A minibinder for a bacterial DUF427 domain-containing protein

A phenylalanine sits in a loop just after a cysteine and a proline, and it is our landmark on the target, a bacterial DUF427 domain-containing protein. Facing it is an 80-residue minibinder that approaches with two helices. Every verdict on binding here comes from a computed assessment of a predicted structure, with nothing measured.

Here is the target: MSEAPVPSGYQQRPDYRVDLLARTNVMTATLESRRLASSDACLVVDEQDHGLVVYFPRDSVDLTQLEAVDLHTVCPFKGEASYWTVPGGDRPWIAWTYPHPHPPVARLAGYIAFDQSVVAVTIGAGRYTGVRS

And here is the starting binder: GGPPRHLTDREVFALFVELWPLFNRRARQLGVPPEQLQRAAEEAAEALKRSKVRSIEEGKRLYIKLFVNGLLDYLRFQAR

Modelled complex:
Amino acid sequence: MSEAPVPSGYQQRPDYRVDLLARTNVMTATLESRRLASSDACLVVDEQDHGLVVYFPRDSVDLTQLEAVDLHTVCPFKGEASYWTVPGGDRPWIAWTYPHPHPPVARLAGYIAFDQSVVAVTIGAGRYTGVRS
Amino acid sequence: GGPPRHLTDREVFALFVELWPLFNRRARQLGVPPEQLQRAAEEAAEALKRSKVRSIEEGKRLYIKLFVNGLLDYLRFQAR
């Protein structure tokens, strides 16, 4: 049994691609004019057969605007996802996290992503100085 | 090859891992949310385990068919 409670596909597919790209660009997440997150320490995740997804550090997300939902889904490579929605809306979820990612993608721990079809994510100018963000 | 048999839980999980990119892509193409993707995959896996197949490859083809049918059933319900 893997250390995560969810079975891992990495023994079978050790080459399954999930690239985690640390960025210094200021990125924002906005839902209908409400700012949900802003950070210069996001990960851009490039997973095979997926579009690019921006993951925000948890401490950059205004969780007071979000409500945890009793929904859990499983990716055999990233682990079990937990979800949030916006209170008072009609969406079953708009954000997720992997609290216990499998070891090859352990860096996802502590990050939150949004449904980019409804949450506008912007990528600002980078501020690279040769120093890690 | 060989006589028909039920796949083991381990064999079905291995097929799920192999098919994960296809399942995810099909759900995305059809606009099916992740919780319904998971439901369709779980229901397809259970139905697959109840079936007898003559090979892993036959099992794989059946798994795909069961999964896609589950997605389509969800979409027909949602269209009401």

Each trial makes a substitution in the current lead, the best binder so far, and is judged against it.

We begin with W20M, in the first helix, where the binder's Trp20 rests against the target's Tyr16, Cys75, Pro76 and our landmark, Phe77. The substitution is predicted to be severely damaging. The variant has no reliable placement on the target. Probably a thin, flexible methionine cannot cover the surface that the broad indole ring spans.

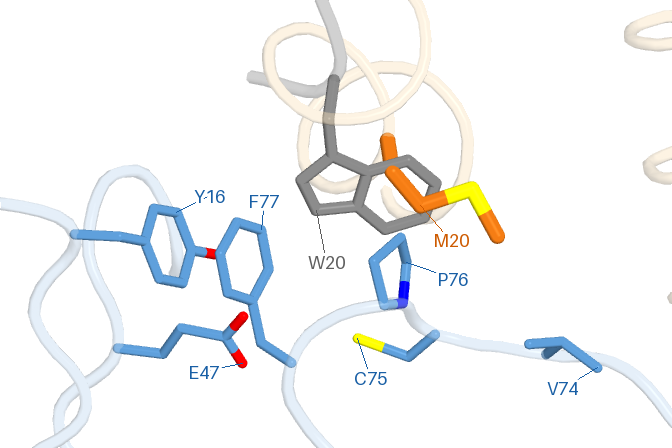
W20M, with the old side chain in gray, the new one in orange and target residues, including Tyr16, Cys75, Pro76 and Phe77, in blue. Here and below, any dashes link polar atoms that lie close in one sampled model; the text counts only contacts that most of the models share.

Over in the second helix, we try E35L. The binder's Glu35 lies against the target's Leu71 and Trp93 and hydrogen bonds to the latter. Leucine is predicted to be tolerated, with no real gain, so glutamate stays. The new side chain meets the target's Tyr83, Trp93 and Trp96, and that nonpolar contact may roughly repay the lost hydrogen bond.

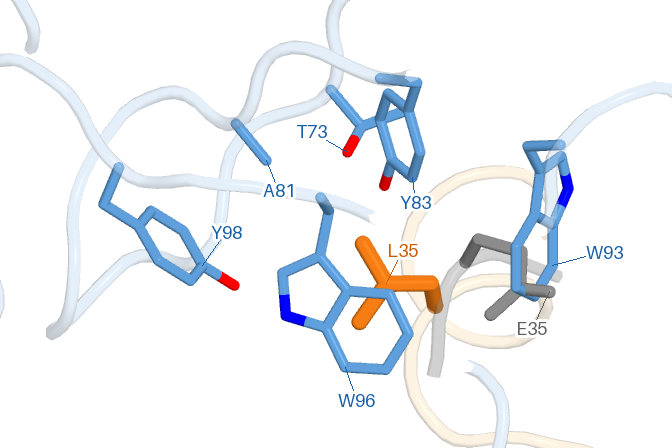
E35L near the target's Tyr83, Trp93 and Trp96, with the old binder laid onto the new pose.

P21R replaces a binder proline that only grazes the target's Tyr16, Gln48 and Asp49. This is predicted to be very damaging, and no convincing pose emerges. Such light contacts explain little, though proline's compactness or its effect on the helix shape could matter.

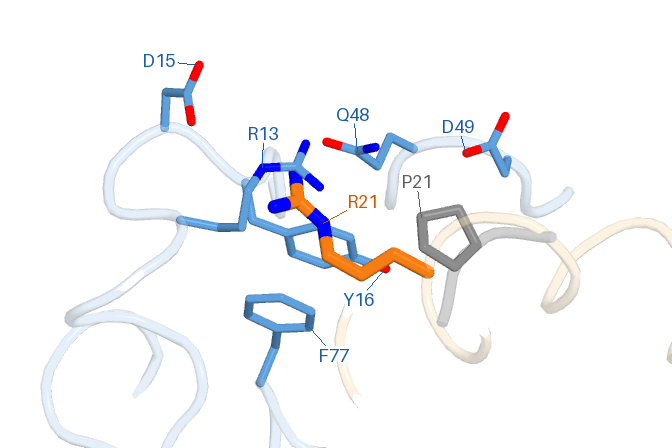
P21R laid onto the earlier pose, near the target's Tyr16, Gln48 and Asp49.

Next is E18T, where the binder's Glu18 brushes the target's Gln12 and Arg13. Threonine is predicted to be damaging, and the binder's placement becomes uncertain. Perhaps a negative charge near that arginine helps, and threonine is also less comfortable in a helix.

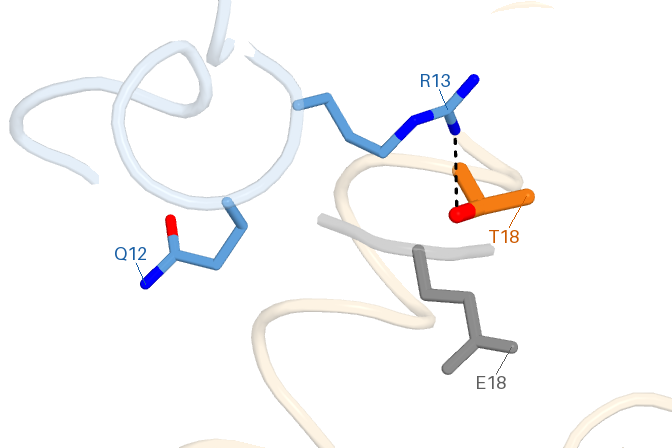
E18T beside the target's Gln12 and Arg13.

V17I adds one carbon to the binder's Val17, which sits against the target's Gly9 and Gln12. The prediction is that this is damaging. We have no trustworthy pose to inspect, but the space against that loop may be tight.

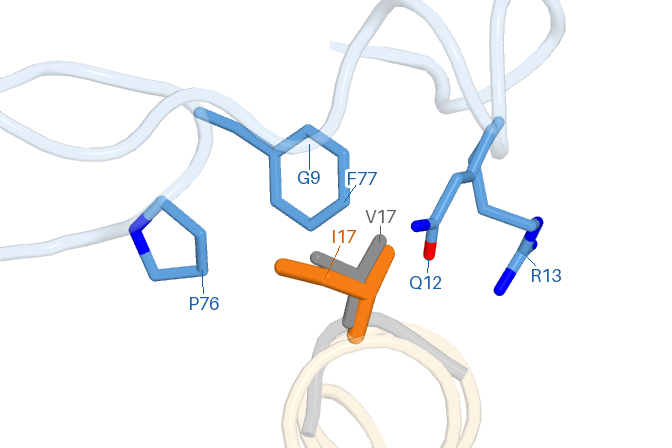
V17I with the target's Gly9, Gln12, Arg13 and Phe77.

With E18H we return to the binder's Glu18 and its faint contact with the target's Gln12 and Arg13. Histidine is predicted to be damaging, leaving the pose unresolved. Two quite different replacements have now fared alike, which suggests that the carboxylate itself is useful.

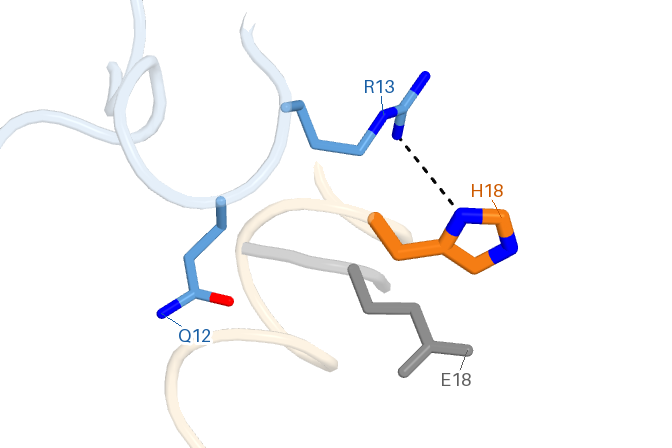
E18H beside the target's Gln12 and Arg13.

Now take W20V, which puts a small branched side chain where the binder's tryptophan meets the target's Tyr16, Cys75, Pro76 and Phe77. It is predicted to be heavily damaging, and the binder finds no dependable position. As with methionine, being hydrophobic seems insufficient without the ring's size and shape.

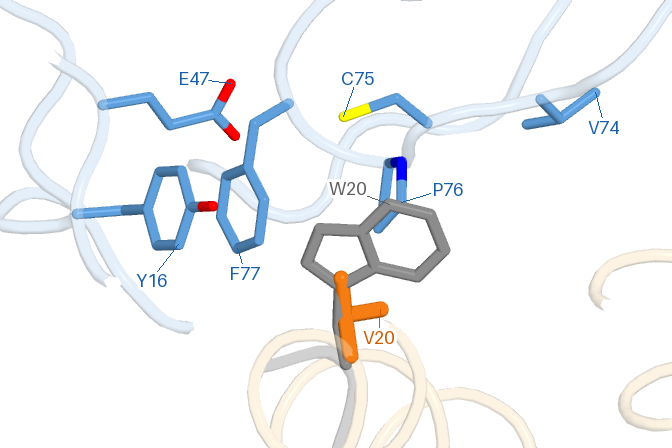
W20V laid onto the earlier pose, among the target's Tyr16, Cys75, Pro76 and Phe77.

V17F brings an aromatic ring to the spot where the binder's valine touches the target's Gly9 and Gln12. The ring is predicted to be severely damaging. Again there is no reliable pose, but a greater penalty than isoleucine's fits the idea of limited room.

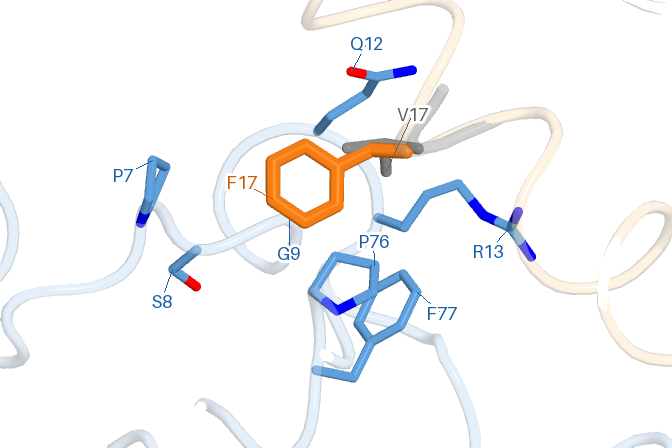
V17F laid onto the earlier pose, near the target's Gly9, Gln12 and Phe77.

What about V17Y, which offers a ring with a hydroxyl in place of that same contact with the target's Gly9 and Gln12? It too is predicted to be very damaging, with no settled placement. Any hydrogen bond the hydroxyl might make apparently cannot offset the bulk.

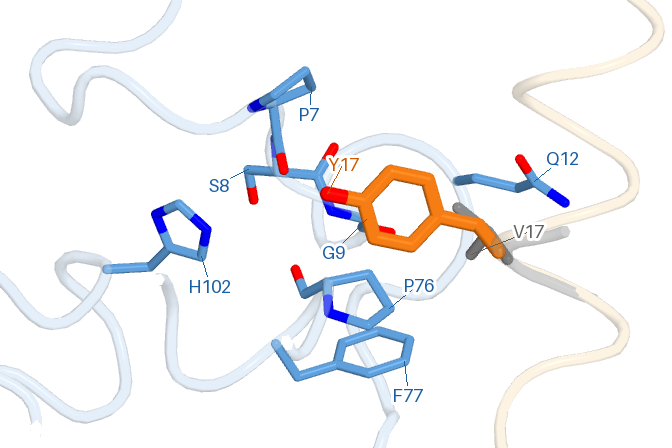
V17Y laid onto the earlier pose, near the target's Gly9, Gln12 and His102.

A14I enlarges the binder's Ala14, which has a backbone hydrogen bond with the target's Gln12. Isoleucine is predicted to be damaging here. The pose is uncertain, so we can only infer that a bulky, branched side chain hinders this close approach.

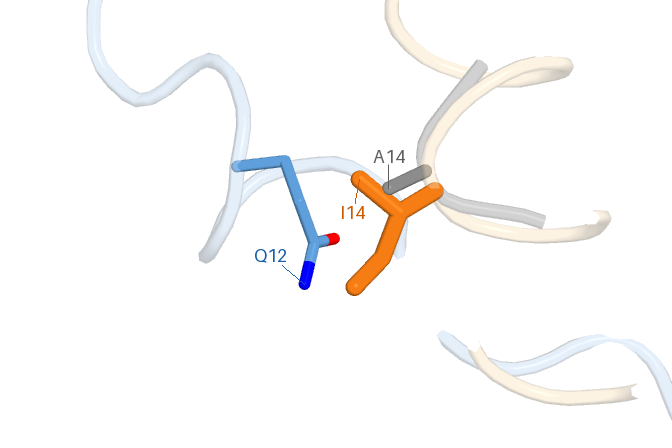
A14I next to the target's Gln12.

Back in the second helix, L37K swaps leucine for lysine at a binder position with no consistent target contact. This is predicted to be strongly advantageous, and the variant becomes the current lead. The lysine has no lasting partner on the target either, and the salt bridge from the binder's Arg25 to the target's Asp49 disappears. The contacts do not explain the gain.

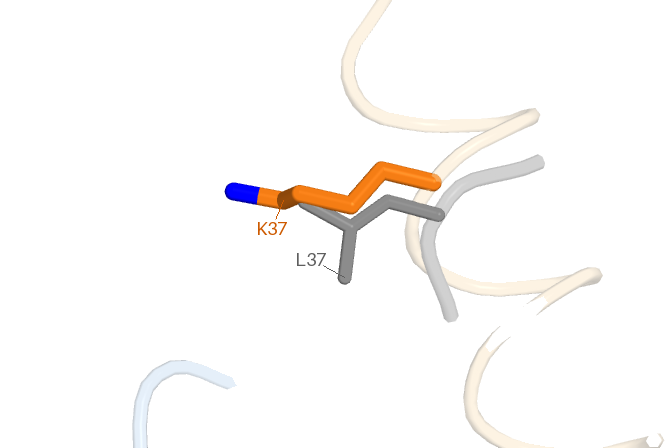
L37K, with no target residue close enough to be drawn.

On that background comes F13K. The binder's Phe13 leans on the target's Pro7 and Ser8. Lysine at this position is predicted to be severely damaging. It keeps no regular contact with the target, and the binder shifts. Aromatic rings pair well with proline, so the phenylalanine probably helps hold this end of the helix in place.

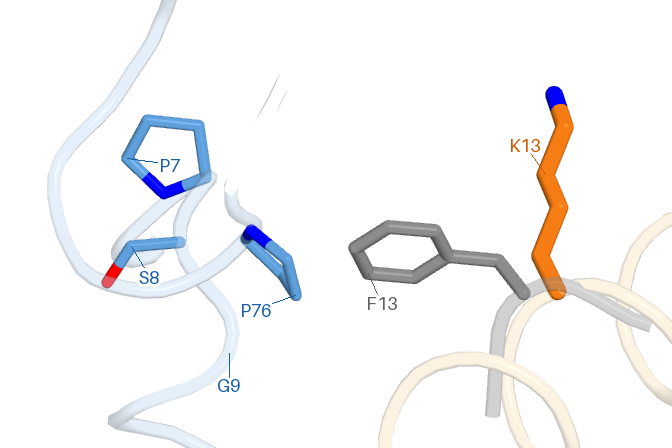
F13K with the target's Pro7, Ser8, Gly9 and Pro76.

P21Y revisits the binder's Pro21, now just skimming the target's Gln48 and Asp49. The substitution is predicted to be damaging. Tyrosine does reach the target's Arg13, Tyr16 and Phe77. The binder's Phe16 also picks up the target's Val74, and its Glu18 gains a hydrogen bond to the target's Gln12 and a salt bridge to Arg13. But the binder's Trp20 loses its packing against the target's Tyr16. A large neighbor may disturb the tryptophan, at a cost that the added contacts do not cover.

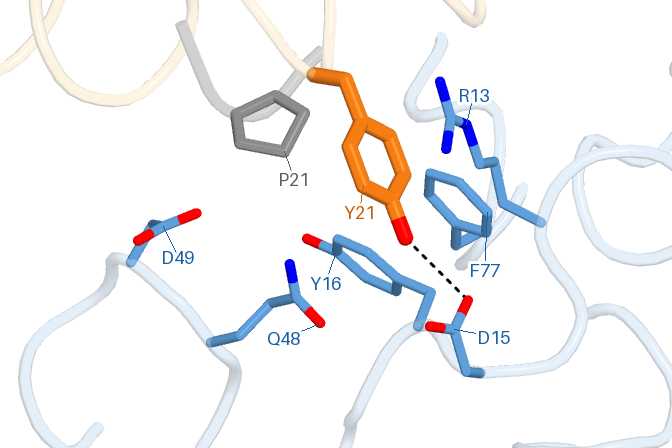
P21Y among the target's Arg13, Tyr16 and Phe77.

Q36A shortens the binder's Gln36, which has no persistent contact with the target. Alanine is predicted to be advantageous, and it joins Lys37 in the current lead. It lightly touches the target's Trp93. Farther away, the binder's Phe16 meets the target's Val74, while its Trp20 and Asn24 gain hydrogen bonds to the target's Glu47 and Tyr16, respectively. In exchange, the binder's Pro34, Glu35 and Gln38 give up their respective packing against the target's Trp93, Leu71 and Thr73. A small, helix-favoring residue may let both helices settle a little differently.

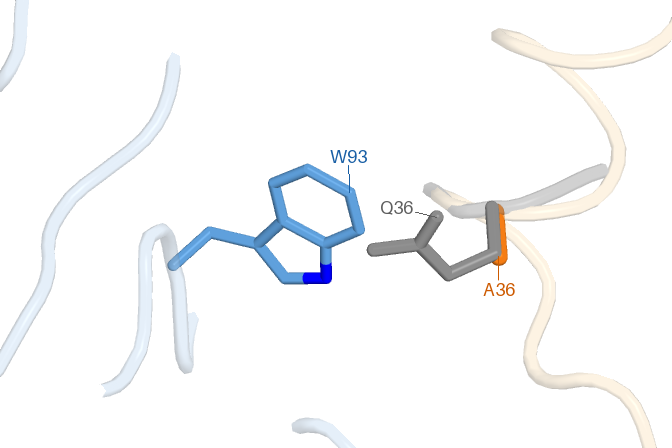
Q36A beside the target's Trp93, with the old binder laid onto the new pose.

Q38E turns an amide into an acid. In the current lead, the binder's Gln38 hydrogen bonds to the target's Thr73 and Tyr98 and rests on Cys75. Glutamate is predicted to be tolerated, essentially neutral, and is not carried forward. It keeps both hydrogen bonds and lies along the target's Thr73, Val74 and Cys75, suggesting that reach and hydrogen bonding count for more here than charge.

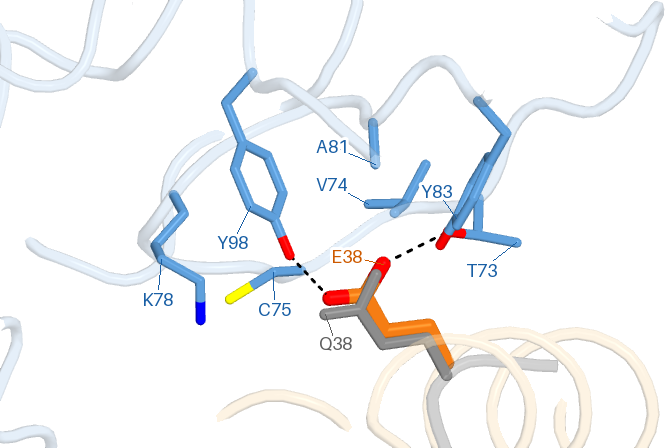
Q38E with the target's Thr73, Val74, Cys75 and Tyr98.

One helical turn along is E42N. The binder's Glu42 contacts the target's Thr73 and Val74 and hydrogen bonds to the valine's backbone. Asparagine is predicted to be highly advantageous, so it enters the current lead. It makes the same contacts, while the binder's Ala36 now nestles against the target's Trp93 and its Gln38 against the target's Thr73. A hydrogen bond that the binder's Lys37 had acquired with the target's His50 is lost. A shorter, neutral side chain may suit this stretch of backbone, though the contacts hardly account for so large a gain.

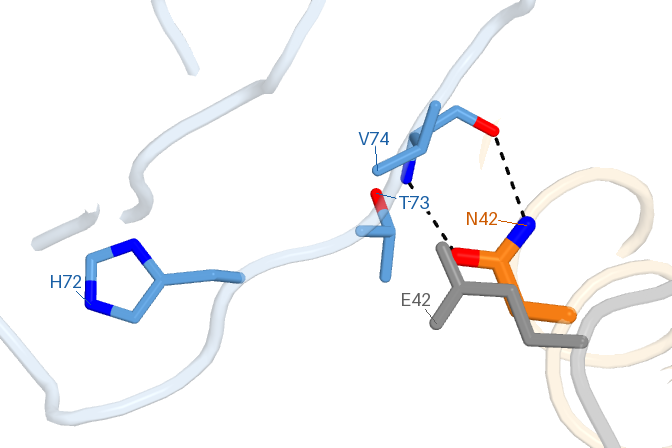
E42N beside the target's His72, Thr73 and Val74.

A14S adds a hydroxyl to the binder's Ala14, which still has its backbone hydrogen bond with the target's Gln12. Serine is predicted to be tolerated, making little difference, and we keep alanine. The backbone bond survives, serine adds another hydrogen bond to the same glutamine, and the binder's Arg39 touches the target's Thr73. Set beside isoleucine, this suggests that small size is the main requirement.

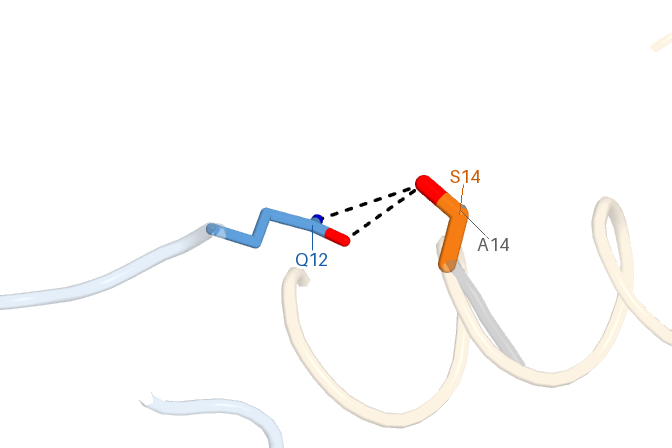
A14S next to the target's Gln12.

Consider Q38P. The binder's Gln38 now lies along the target's Thr73, Val74 and Cys75, with hydrogen bonds to Thr73 and Tyr98. Proline is predicted to be damaging. It makes only glancing contact with the target's Thr73, Val74 and Tyr83, and the binder's Glu35 loses a hydrogen bond to that tyrosine. New contacts from the binder's Pro33, Lys37 and Tyr74 to the target's Asp115, His50 and Trp93, respectively, appear not to compensate. The likely cost is the loss of glutamine's hydrogen bonds, perhaps with some strain in the helix.

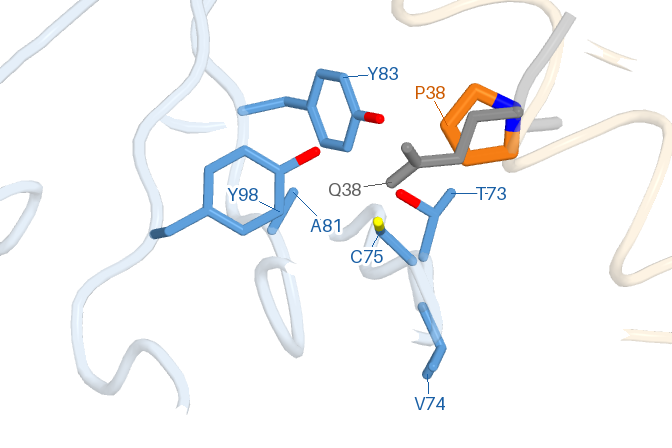
Q38P with the target's Thr73, Val74, Tyr83 and Tyr98.

V17D places a charge at the binder's Val17, which by now touches the target's Gly9, Gln12, Arg13 and Phe77 and has a backbone hydrogen bond with that arginine. Aspartate is predicted to be damaging. It finds no stable contact, and the binder adopts a different pose. This position seems to need nonpolar character as well as modest size.

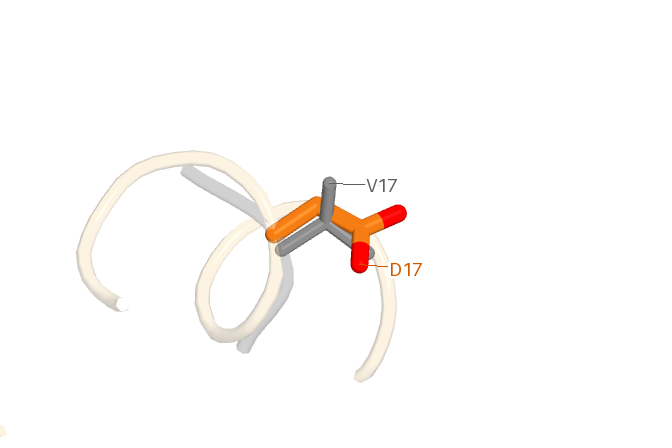
V17D, with the old binder laid onto the new pose and no target residue close enough to be drawn.

The best design overall therefore carries L37K, Q36A and E42N. It is predicted to bind far better than the start, and its interface is modelled with confidence.

Here is its sequence: GGPPRHLTDREVFALFVELWPLFNRRARQLGVPPEAKQRAANEAAEALKRSKVRSIEEGKRLYIKLFVNGLLDYLRFQAR

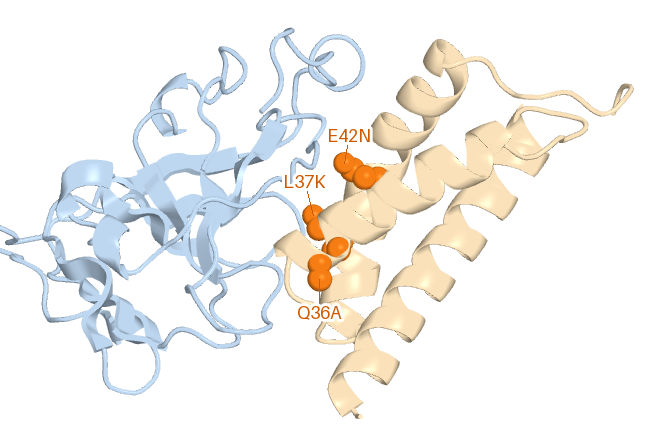
The whole final complex, with the target in pale blue, the binder in pale orange and the side chains that differ from the start as orange spheres.

So what does this target want? On the binder's first helix, the predictions favor tryptophan at position 20, covering the target's Tyr16 and its loop from Cys75 to Phe77. They favor phenylalanine at 13, against the target's Pro7, and a compact, nonpolar valine at 17. Around those anchors, they prefer a small residue at 14, glutamate at 18 and proline at 21.

On the second helix, the predictions accept glutamate or leucine at 35, against the target's Tyr83, Trp93 and Trp96, and glutamine or glutamate at 38, to hydrogen bond with the target's Thr73 and Tyr98. They favor alanine at 36, asparagine at 42 beside the backbone of the target's Val74, and lysine at 37, for reasons the contacts leave open.

The things to avoid in the binder, by these predictions, are a smaller aliphatic side chain at 20, extra bulk at 14, 17 or 21, lysine at 13, aspartate at 17, loss of the acid at 18, and proline at 38.